The target is the putative lipoprotein MAH_0816 from Mycobacterium avium subsp. hominissuis.

Target sequence: CSSRSASAVSSTATVTVDGKDSTMHIVKCTQLEWYRMINIGSDFAGAKIVIDQRAHPVTAESVRIQNLNGFTGMYSRGGDGNADLRLSGDKFTITGTAHGYKADKPGDAATATFKIVTAC

Starting antibody Fv, numbered sequentially along each chain: VH: QVQLVQSGAEVKKPGASVKVSCKASGYTFTESAHNWVRQAPGQGLEWMGWIFLDFEMINYAQKVQGRVTMTADTSTSTAYMDLRSLRSDDTAVYYCARTYITGTDSYIDVWGQGTTVTVSS VL: DIVMTQTPLSLSVTPGQPASISCKSSQSLLDSNGNTYLYWYLQKPGQPPQLLIYKVSNRFSGVPDRFSGSGSGTDFTLKISRVEAEDVGIYYCMQAGYLPLTFGQGTKVEIK

Predicted starting complex, target first:
Amino acid sequence: CSSRSASAVSSTATVTVDGKDSTMHIVKCTQLEWYRMINIGSDFAGAKIVIDQRAHPVTAESVRIQNLNGFTGMYSRGGDGNADLRLSGDKFTITGTAHGYKADKPGDAATATFKIVTAC
Amino acid sequence: QVQLVQSGAEVKKPGASVKVSCKASGYTFTESAHNWVRQAPGQGLEWMGWIFLDFEMINYAQKVQGRVTMTADTSTSTAYMDLRSLRSDDTAVYYCARTYITGTDSYIDVWGQGTTVTVSS
Amino acid sequence: DIVMTQTPLSLSVTPGQPASISCKSSQSLLDSNGNTYLYWYLQKPGQPPQLLIYKVSNRFSGVPDRFSGSGSGTDFTLKISRVEAEDVGIYYCMQAGYLPLTFGQGTKVEIK
């Protein structure tokens, strides 16, 4: 009955897409080397964040938004959009813009703003 | 039990391609990253890259960038490594290896049995 | 790429005696969060590598306590307090603090 690792901490996250808040109660945090990986919500509706903890300051490597306020899209460092990451204690606040599409017009490119407040 | 089982040995000519498979069992495939590491005869270990589909992460070692494609099929829990434009110095045993990922740590803990790829005229 | 340099490259050890393997990195492996991504593997004859030590000094599950890892920055050491016949093989250090992941050249340990 060896327990080698704990891979998730359940907490509350707020994801705001184009001004509309979603409160999520499933937050799983994991660590791949220097990358902090945060999975919020579900594969059907949620967000996935990769944080480069080796960067100074600590930087969002990517943010993927799945079906929140009808928006699906992503931001990747070096690509279109932007992200700013602030760390206060164990709280991550990530704000920026992502590119993707809206559910009601999936053939049309769309941009959305996001704000993600979460903790591990 | 956690296990990685690789496809069988391959003999190829220079300029050809090879695709090695790595079937995982005993764990949730998408929650781990999968590495490819090769070992030329009598030589040490050389990391080629990794894939972690859950976060859409794929990175290749620069030495093989442009010649390698790593993919995975989550429905069969199988990772693949496709190496193109083979040269004689690609002769090696190719390993797949799982990176186990926890809330605080990650480590490569399980390796496949290896697939011998021989590239000769 | 980070170069990992192991010394010695070969060791012959009388059973029951200690062994020590050095691994040096071409730059510091300490990250800004205090983590050091340095790992040790054993490759026994005819087998794939197996994990011994992760993150400098943590023994992997099932690894005997005669194996210990230490070090910081650029200098790392694997010690085997009492070498046994089953410890024969090639030992590799590996860094995972920078891409690409890189291994040392290996240290072959034999029983004399």
């Amino acid at each position: 009955c060896s327990s080698r690792s704990a891979s998730a901490v359940s907490s509350t996250a707020t994801v705001t897409v184009d001004g509309k808040d979603s409160t999520m109660h499933i937050v799983k945090c994991t660590q791949l080397e220097w990358y902090r990986m945060i999975n919020i919500g579900s594969d059907f509706a949620g967000a996935k964040i990769v944080i480069d903890q080796r960067a100074h300051p600590v930087t969002a490597e990517s943010v993927r938004i799945q079906n929140l306020n009808g928006f699906t899209g992503m931001y990747s460092r070096g690509g279109d959009g932007n992200a700013d990451l602030r760390l206060s204690g164990d709280k991550f606040t990530i704000t920026g813009t992502a590119h993707g599409y809206k559910a009601d017009k999936p053939g049309d490119a769309a941009t959305a703003t996001f704000k993600i407040v979460t903790a591990c | 039990q956690v296990q990685l089982v690789q496809s069988g040995a391959e003999v190829k000519k220079p300029g050809a391609s090879v695709k090695v498979s790595c079937k995982a069992s005993g764990y949730t495939f998408t929650e781990s990253a999968h590495n490819w590491v090769r070992q030329a005869p009598g030589q040490g270990l050389e990391w080629m890259g990794w894939i972690f589909l859950d976060f859409e992460m794929i990175n290749y070692a620069q030495k093989v960038q442009g010649r390698v494609t790593m993919t995975a099929d989550t429905s069969t829990s199988t990772a693949y490594m496709d190496l193109r434009s083979l040269r004689s110095d690609d002769t090696a045993v190719y390993y797949c290896a799982r990176t186990y990922i926890t809330g605080t740590d990650s480590y490569i803990d399980v390796w496949g049995q290896g697939t011998t790829v021989t590239v000769s005229s | 790429d980070i170069v990992m340099t192991q010394t010695p490259l070969s060791l012959s050890v009388t059973p029951g005696q200690p062994a020590s393997i050095s691994c040096k990195s071409s730059q510091s492996l300490l990250d800004s969060n205090g983590n050091t991504y340095l790992y040790w593997y054993l490759q026994k004859p005819g087998q794939p590598p197996q994990l011994l030590i992760y993150k400098v000094s943590n023994r992997f599950s099932g690894v005997p306590d005669r194996f210990s890892g230490s070090g910081s920055g650029t200098d790392f050491t694997l010690k085997i307090s009492r070498v046994e016949a089953e410890d024969v093989g090639i030992y590799y250090c590996m860094q995972a603090g920078y891409l690409p992941l890189t291994f040392g050249q290996g240290t072959k340990v034999e029983i004399k």

All structures and binding effects described here are computed predictions that have not been tested by experiment.

Carrying heavy T104G, the modeled complex appears as stable as that of the starting design, which remains the template. In CDR-H3, threonine and glycine alike only graze target Gln31, so removing the side chain sacrifices little direct contact.

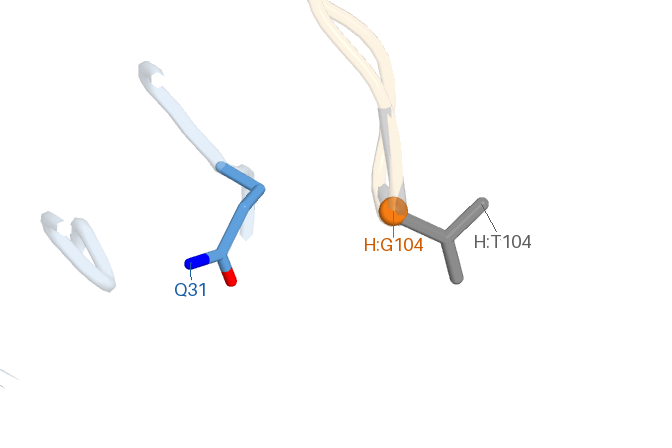
Heavy T104G beside target Gln31, with the old side chain in gray, the new in orange and the target in blue. Throughout, dashed lines are the polar contacts of just the one model drawn; the description keeps to bonds found in a majority of the models.

Heavy E56G with heavy Y100K probably leaves the antibody binding less tightly, and the mutant is set aside. Glycine removes the CDR-H2 salt bridge to target Arg64, while heavy position 100 in CDR-H3 makes no lasting target contact as either residue. The cost could come from the missing side chain or from an indirect effect of the lysine.

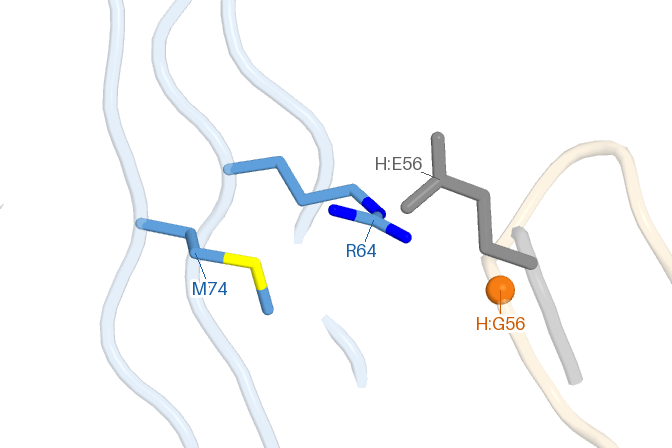
Heavy E56G with target Arg64 and Met74.

If heavy T30I and heavy E56D are made, the antibody is predicted to bind about equally well, so the template stands. The shorter aspartate keeps the salt bridge to target Arg64 and adds packing against target Met74. Heavy position 30 does not engage the target, although neighboring heavy Glu31 loses its salt bridge to target Lys28.

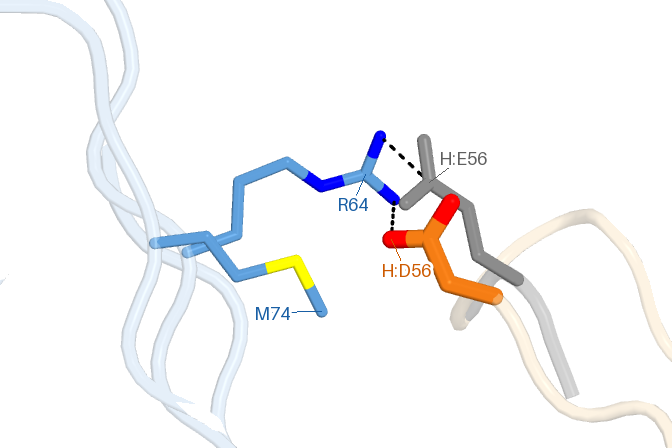
Heavy E56D with target Arg64 and Met74.

Carrying heavy E56D and light Y37F, the modeled complex appears more stable, and this mutant becomes the template. Heavy Asp56 again meets target Arg64 and Met74. In CDR-L1, phenylalanine gives up a hydrogen bond to the backbone of target Glu33 but keeps the ring against target Glu33 and Trp34. The hydroxyl thus seems dispensable, though neither substitution can be credited alone.

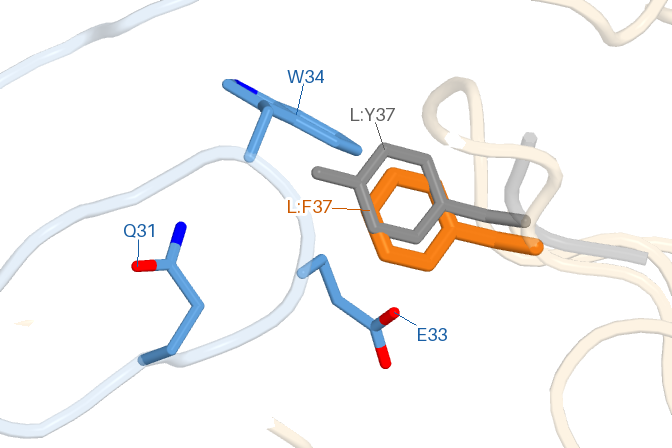
Light Y37F with target Gln31, Glu33 and Trp34.

Heavy G103D probably leaves binding just as tight, and it is not retained. This CDR-H3 residue bonds to target Arg36 through its backbone, which aspartate can also do. The new side chain rests against target Ser7 without evident benefit.

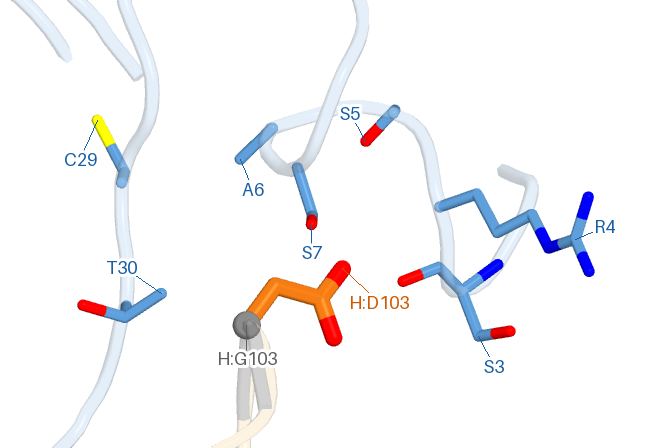
Heavy G103D with target Ser3 through Ser7, Cys29 and Thr30.

If heavy T99L and light S32T are made, the antibody is expected to bind worse than the template, so both are discarded. The CDR-H3 leucine packs against target Leu32, which threonine only brushed, and light Thr32 adds packing to an existing hydrogen bond with target His56. These local gains do not explain the decline. Heavy Met57 loses contact with target Leu32, and heavy Trp50 with target Glu33, so the added bulk may disturb neighbors.

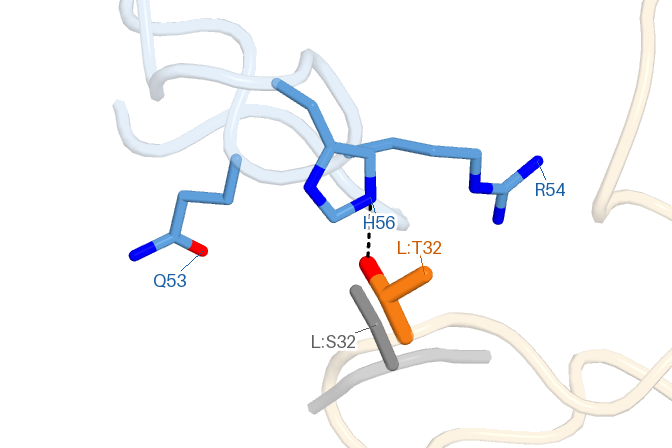
Light S32T with target Gln53, Arg54 and His56.

Carrying heavy A33V and heavy T102V, the modeled complex appears far less stable, and the template is kept. Heavy Val33 in CDR-H1 reaches target Leu32, but heavy position 102 in CDR-H3 loses its backbone-to-backbone hydrogen bond with target Gln31. Losing this link to a target strand is a plausible cause, although the pair cannot establish it.

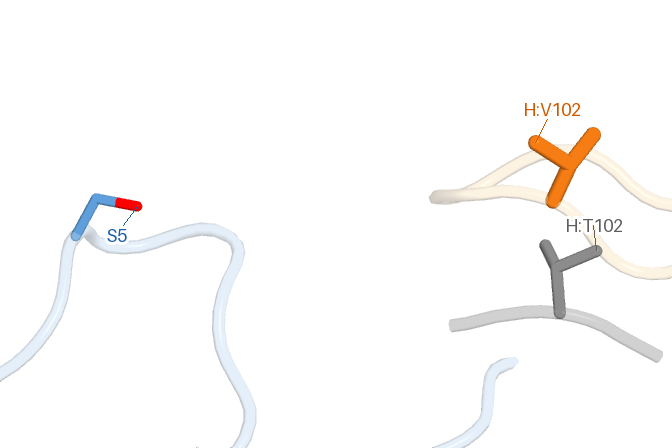
Heavy T102V with target Ser5.

Heavy G103D with heavy T104D probably leaves the antibody binding as tightly as before, and neither is adopted. The backbone bond from heavy position 103 to target Arg36 survives. Heavy Asp104 gives up the threonine's packing against target Ser5 and only skims target Gln31 and Arg36, so neither new charge finds a salt bridge.

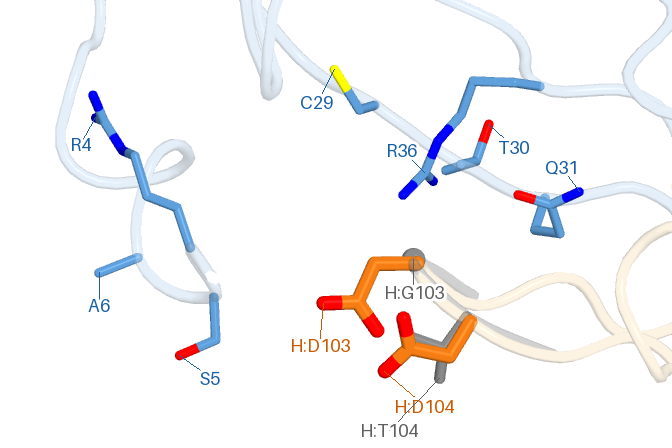
Heavy G103D and T104D with target residues including Ser5, Gln31 and Arg36.

If heavy D56Y and heavy T104H are made, predicted binding is about the same, and the template is unchanged. Tyrosine lies against target Arg64 without the salt bridge or the contact with target Met74, while histidine trades packing on target Ser5 for a glancing contact with target Gln31. An aromatic ring against arginine may compensate for the lost ion pair.

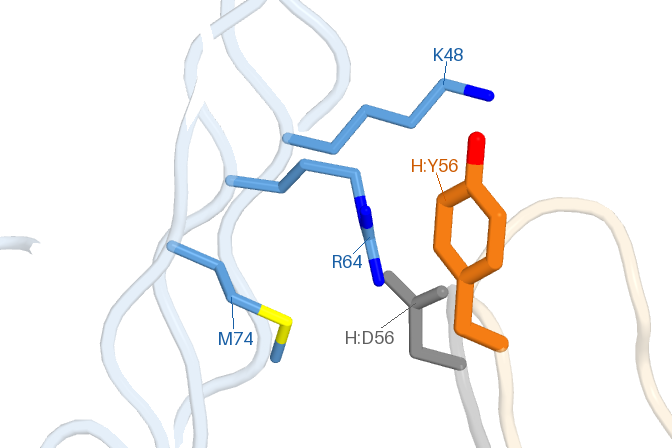
Heavy D56Y with target Lys48, Arg64 and Met74.

Carrying heavy F52L, the modeled complex appears as stable as the template, which keeps its phenylalanine. Both side chains pack from CDR-H2 against target Met37, suggesting that this hydrophobic contact does not require an aromatic ring.

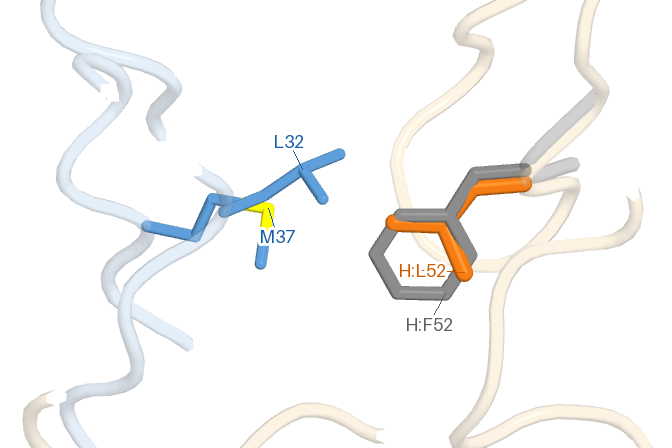
Heavy F52L with target Leu32 and Met37.

Heavy T102K with light S32N probably leaves the antibody binding far less tightly, and the mutant is rejected. Light Asn32 exchanges the hydrogen bond to target His56 for one to the backbone of target Arg54, against which it also packs. Heavy Lys102 has no stable target contact, so the backbone bond to target Gln31 again disappears alongside a large decline.

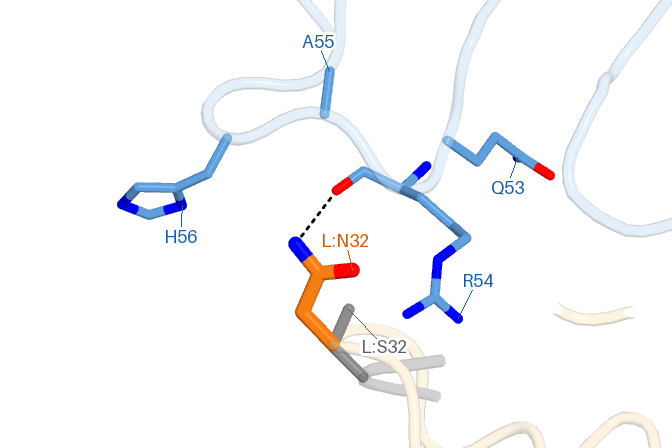
Light S32N with target Gln53, Arg54, Ala55 and His56.

If heavy T102V is made alone, the antibody is predicted to bind far worse, so threonine stays. Valine is nearly the same shape, with a methyl replacing the hydroxyl, yet it loses the backbone bond to target Gln31 and merely brushes target Arg4. The hydroxyl may hold CDR-H3 in the conformation that lets the two backbones pair. A contact made by the main chain can thus depend on the side chain.

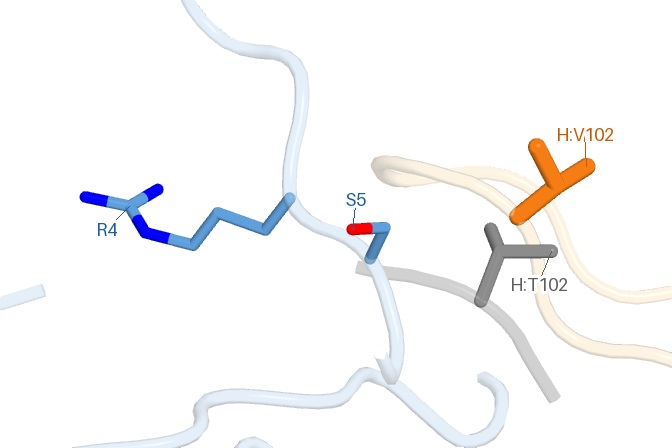
Heavy T102V with target Arg4 and Ser5.

Carrying heavy F52I, the modeled complex appears less stable than the template, and the substitution is dropped. Isoleucine packs against target Leu32 instead of target Met37. Since leucine keeps the methionine contact and is tolerated, shape is the likely difficulty: branching next to the backbone may fit this site poorly.

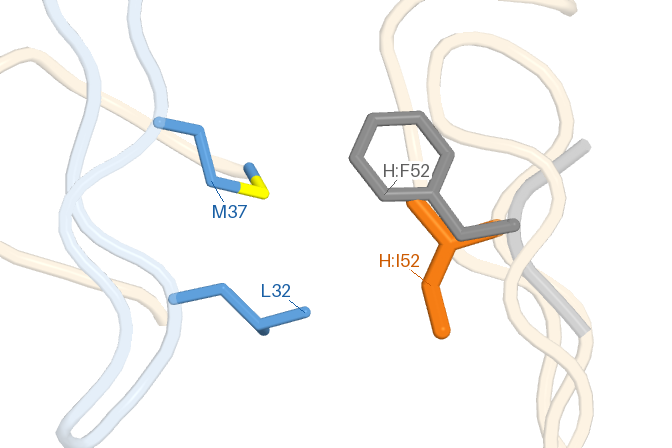
Heavy F52I with target Leu32 and Met37.

Heavy D56F probably leaves binding just as tight, and the template keeps aspartate. Like tyrosine, phenylalanine gives up the salt bridge but still lies against target Arg64. This single substitution indicates that a negative charge is optional here when a ring supplies contact.

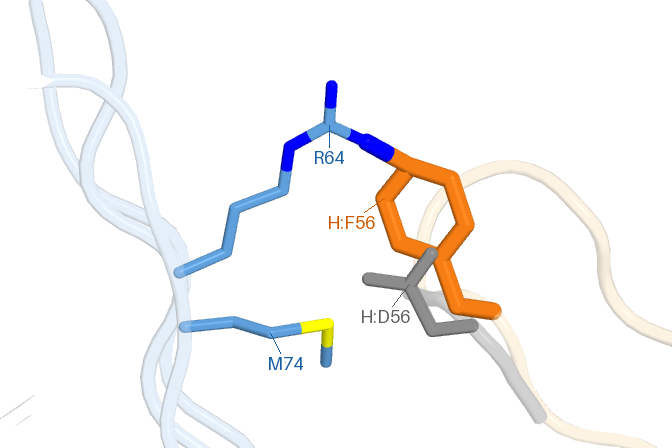
Heavy D56F with target Arg64 and Met74.

If light L99Y is made, the antibody is predicted to bind better, and this mutant becomes the template. In CDR-L3, tyrosine preserves the leucine's packing against target Trp34 and adds a hydrogen bond to target Glu33. A ring tipped with a hydroxyl seems well suited to these adjacent aromatic and acidic loop residues. A new salt bridge between light Asp31 and target Arg54 may also contribute.

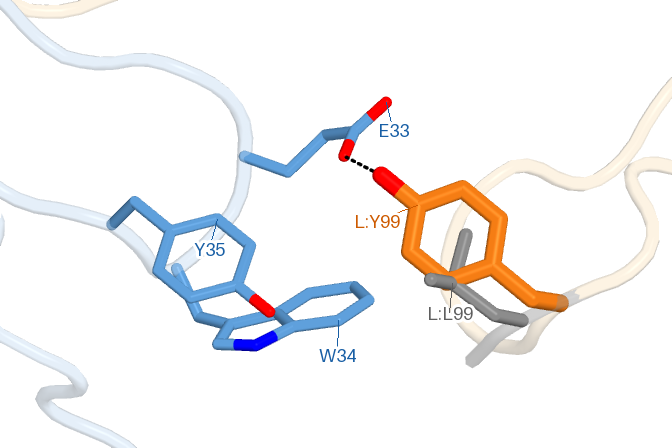
Light L99Y with target Glu33, Trp34 and Tyr35.

Carrying heavy T30I and light L101Y, the modeled complex appears more stable, and both substitutions enter the template. Light Leu101 in CDR-L3 scarcely reaches target Glu33, whereas tyrosine packs against it and supplies another hydrogen bond. Heavy position 30 in CDR-H1 still makes no persistent target contact. The tyrosine is therefore the likelier contributor, though it is not tested alone.

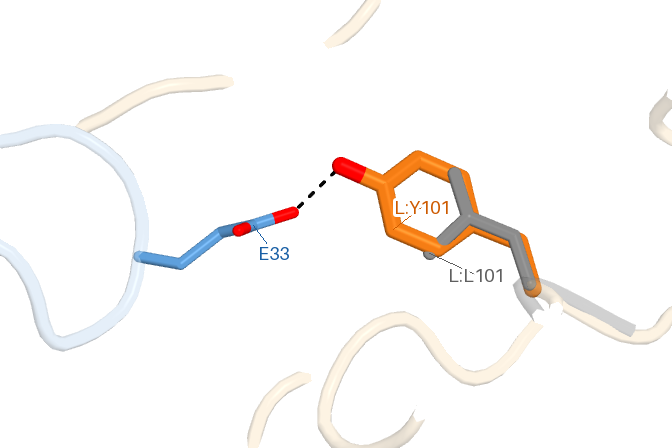
Light L101Y with target Glu33.

Heavy M57R with heavy D105Q probably leaves the antibody binding just as tightly, and neither is carried forward. In CDR-H2, arginine keeps the methionine's contact with target Val50, presumably through its aliphatic stem, but loses that with target Tyr35. Heavy position 105 only grazes target Gln31 before and after, so it has little direct contact to lose.

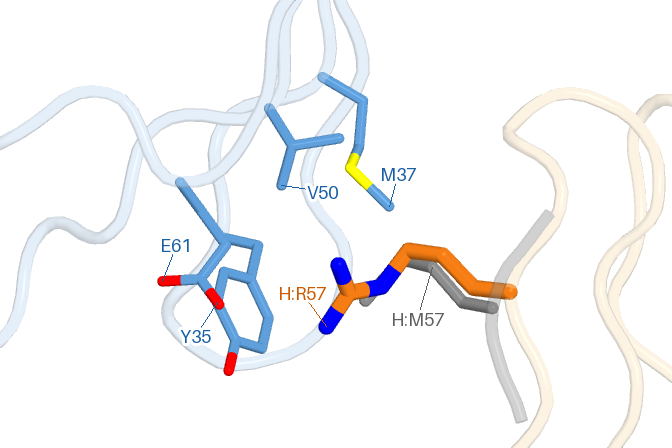
Heavy M57R with target Tyr35, Met37, Val50 and Glu61.

If heavy G103Q and light Y99D are made, the antibody is expected to bind worse, and the template stands. Heavy Gln103 retains the backbone bond to target Arg36. Light Asp99 still touches target Trp34 but loses the hydrogen bond to target Glu33, and the salt bridge from light Asp31 to target Arg54 also disappears. These losses, with a new negative charge near the target glutamate, could explain the decline, although the glutamine may share responsibility.

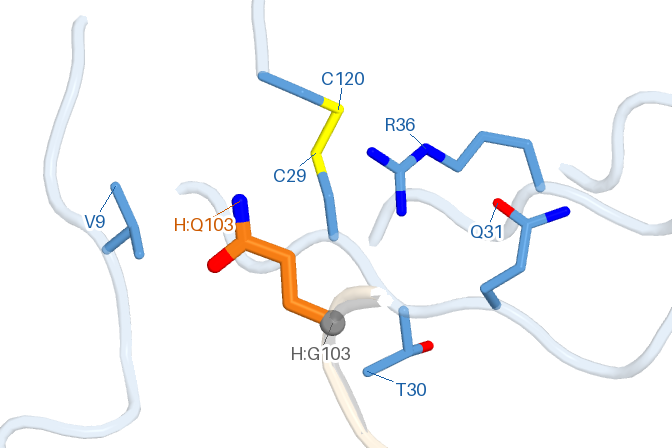
Heavy G103Q with target residues including Thr30, Gln31 and Arg36.

The best design overall carries heavy T30I and E56D with light Y37F, L99Y and L101Y. It is predicted to bind far better than the starting antibody, and its interface is modeled with confidence.

Final sequence: VH: QVQLVQSGAEVKKPGASVKVSCKASGYTFIESAHNWVRQAPGQGLEWMGWIFLDFDMINYAQKVQGRVTMTADTSTSTAYMDLRSLRSDDTAVYYCARTYITGTDSYIDVWGQGTTVTVSS VL: DIVMTQTPLSLSVTPGQPASISCKSSQSLLDSNGNTFLYWYLQKPGQPPQLLIYKVSNRFSGVPDRFSGSGSGTDFTLKISRVEAEDVGIYYCMQAGYYPYTFGQGTKVEIK

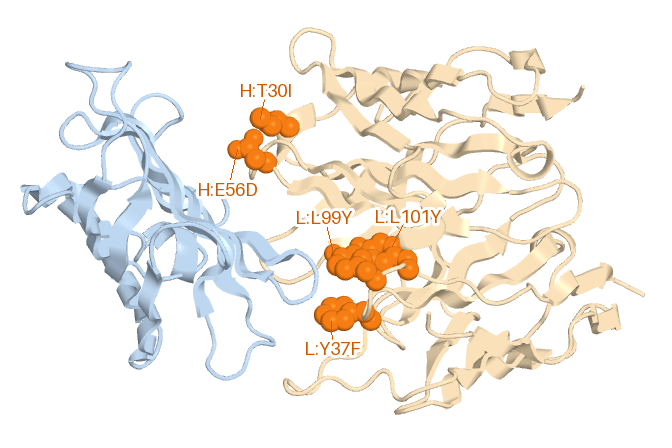
The whole final complex, with the target in pale blue, the antibody in pale orange and the substituted side chains as orange spheres.

The predictions favor a binder that surrounds target Glu33 and Trp34 with aromatic side chains. Tyrosines at light positions 99 and 101 combine packing with hydrogen bonds to the glutamate, the evidence being clearest for light Tyr99, while phenylalanine suffices at light position 37. The models also strongly favor keeping heavy Thr102, whose backbone pairs with target Gln31.

Around these anchors, heavy Trp50, Phe52, Phe55, Met57 and Ile101 cover the hydrophobic surface that includes target Leu32, Met37 and Val50, with leucine an acceptable alternative at heavy position 52. Heavy Glu31, Asp54 and Asp56 pair with target Lys28, Lys48 and Arg64, respectively, and light Asp31 pairs with target Arg54. Of these acidic sites only heavy position 56 is varied, and it accepts an acid or an aromatic ring. Heavy positions 103 to 105 tolerate several substitutions without predicted gain.

The predictions argue most strongly against replacing heavy Thr102, even with the similarly shaped valine, and they also disfavor isoleucine at heavy position 52. Paired substitutions give less certain warnings against glycine at heavy position 56, extra bulk at heavy position 99 and an acid at light position 99, beside target Glu33.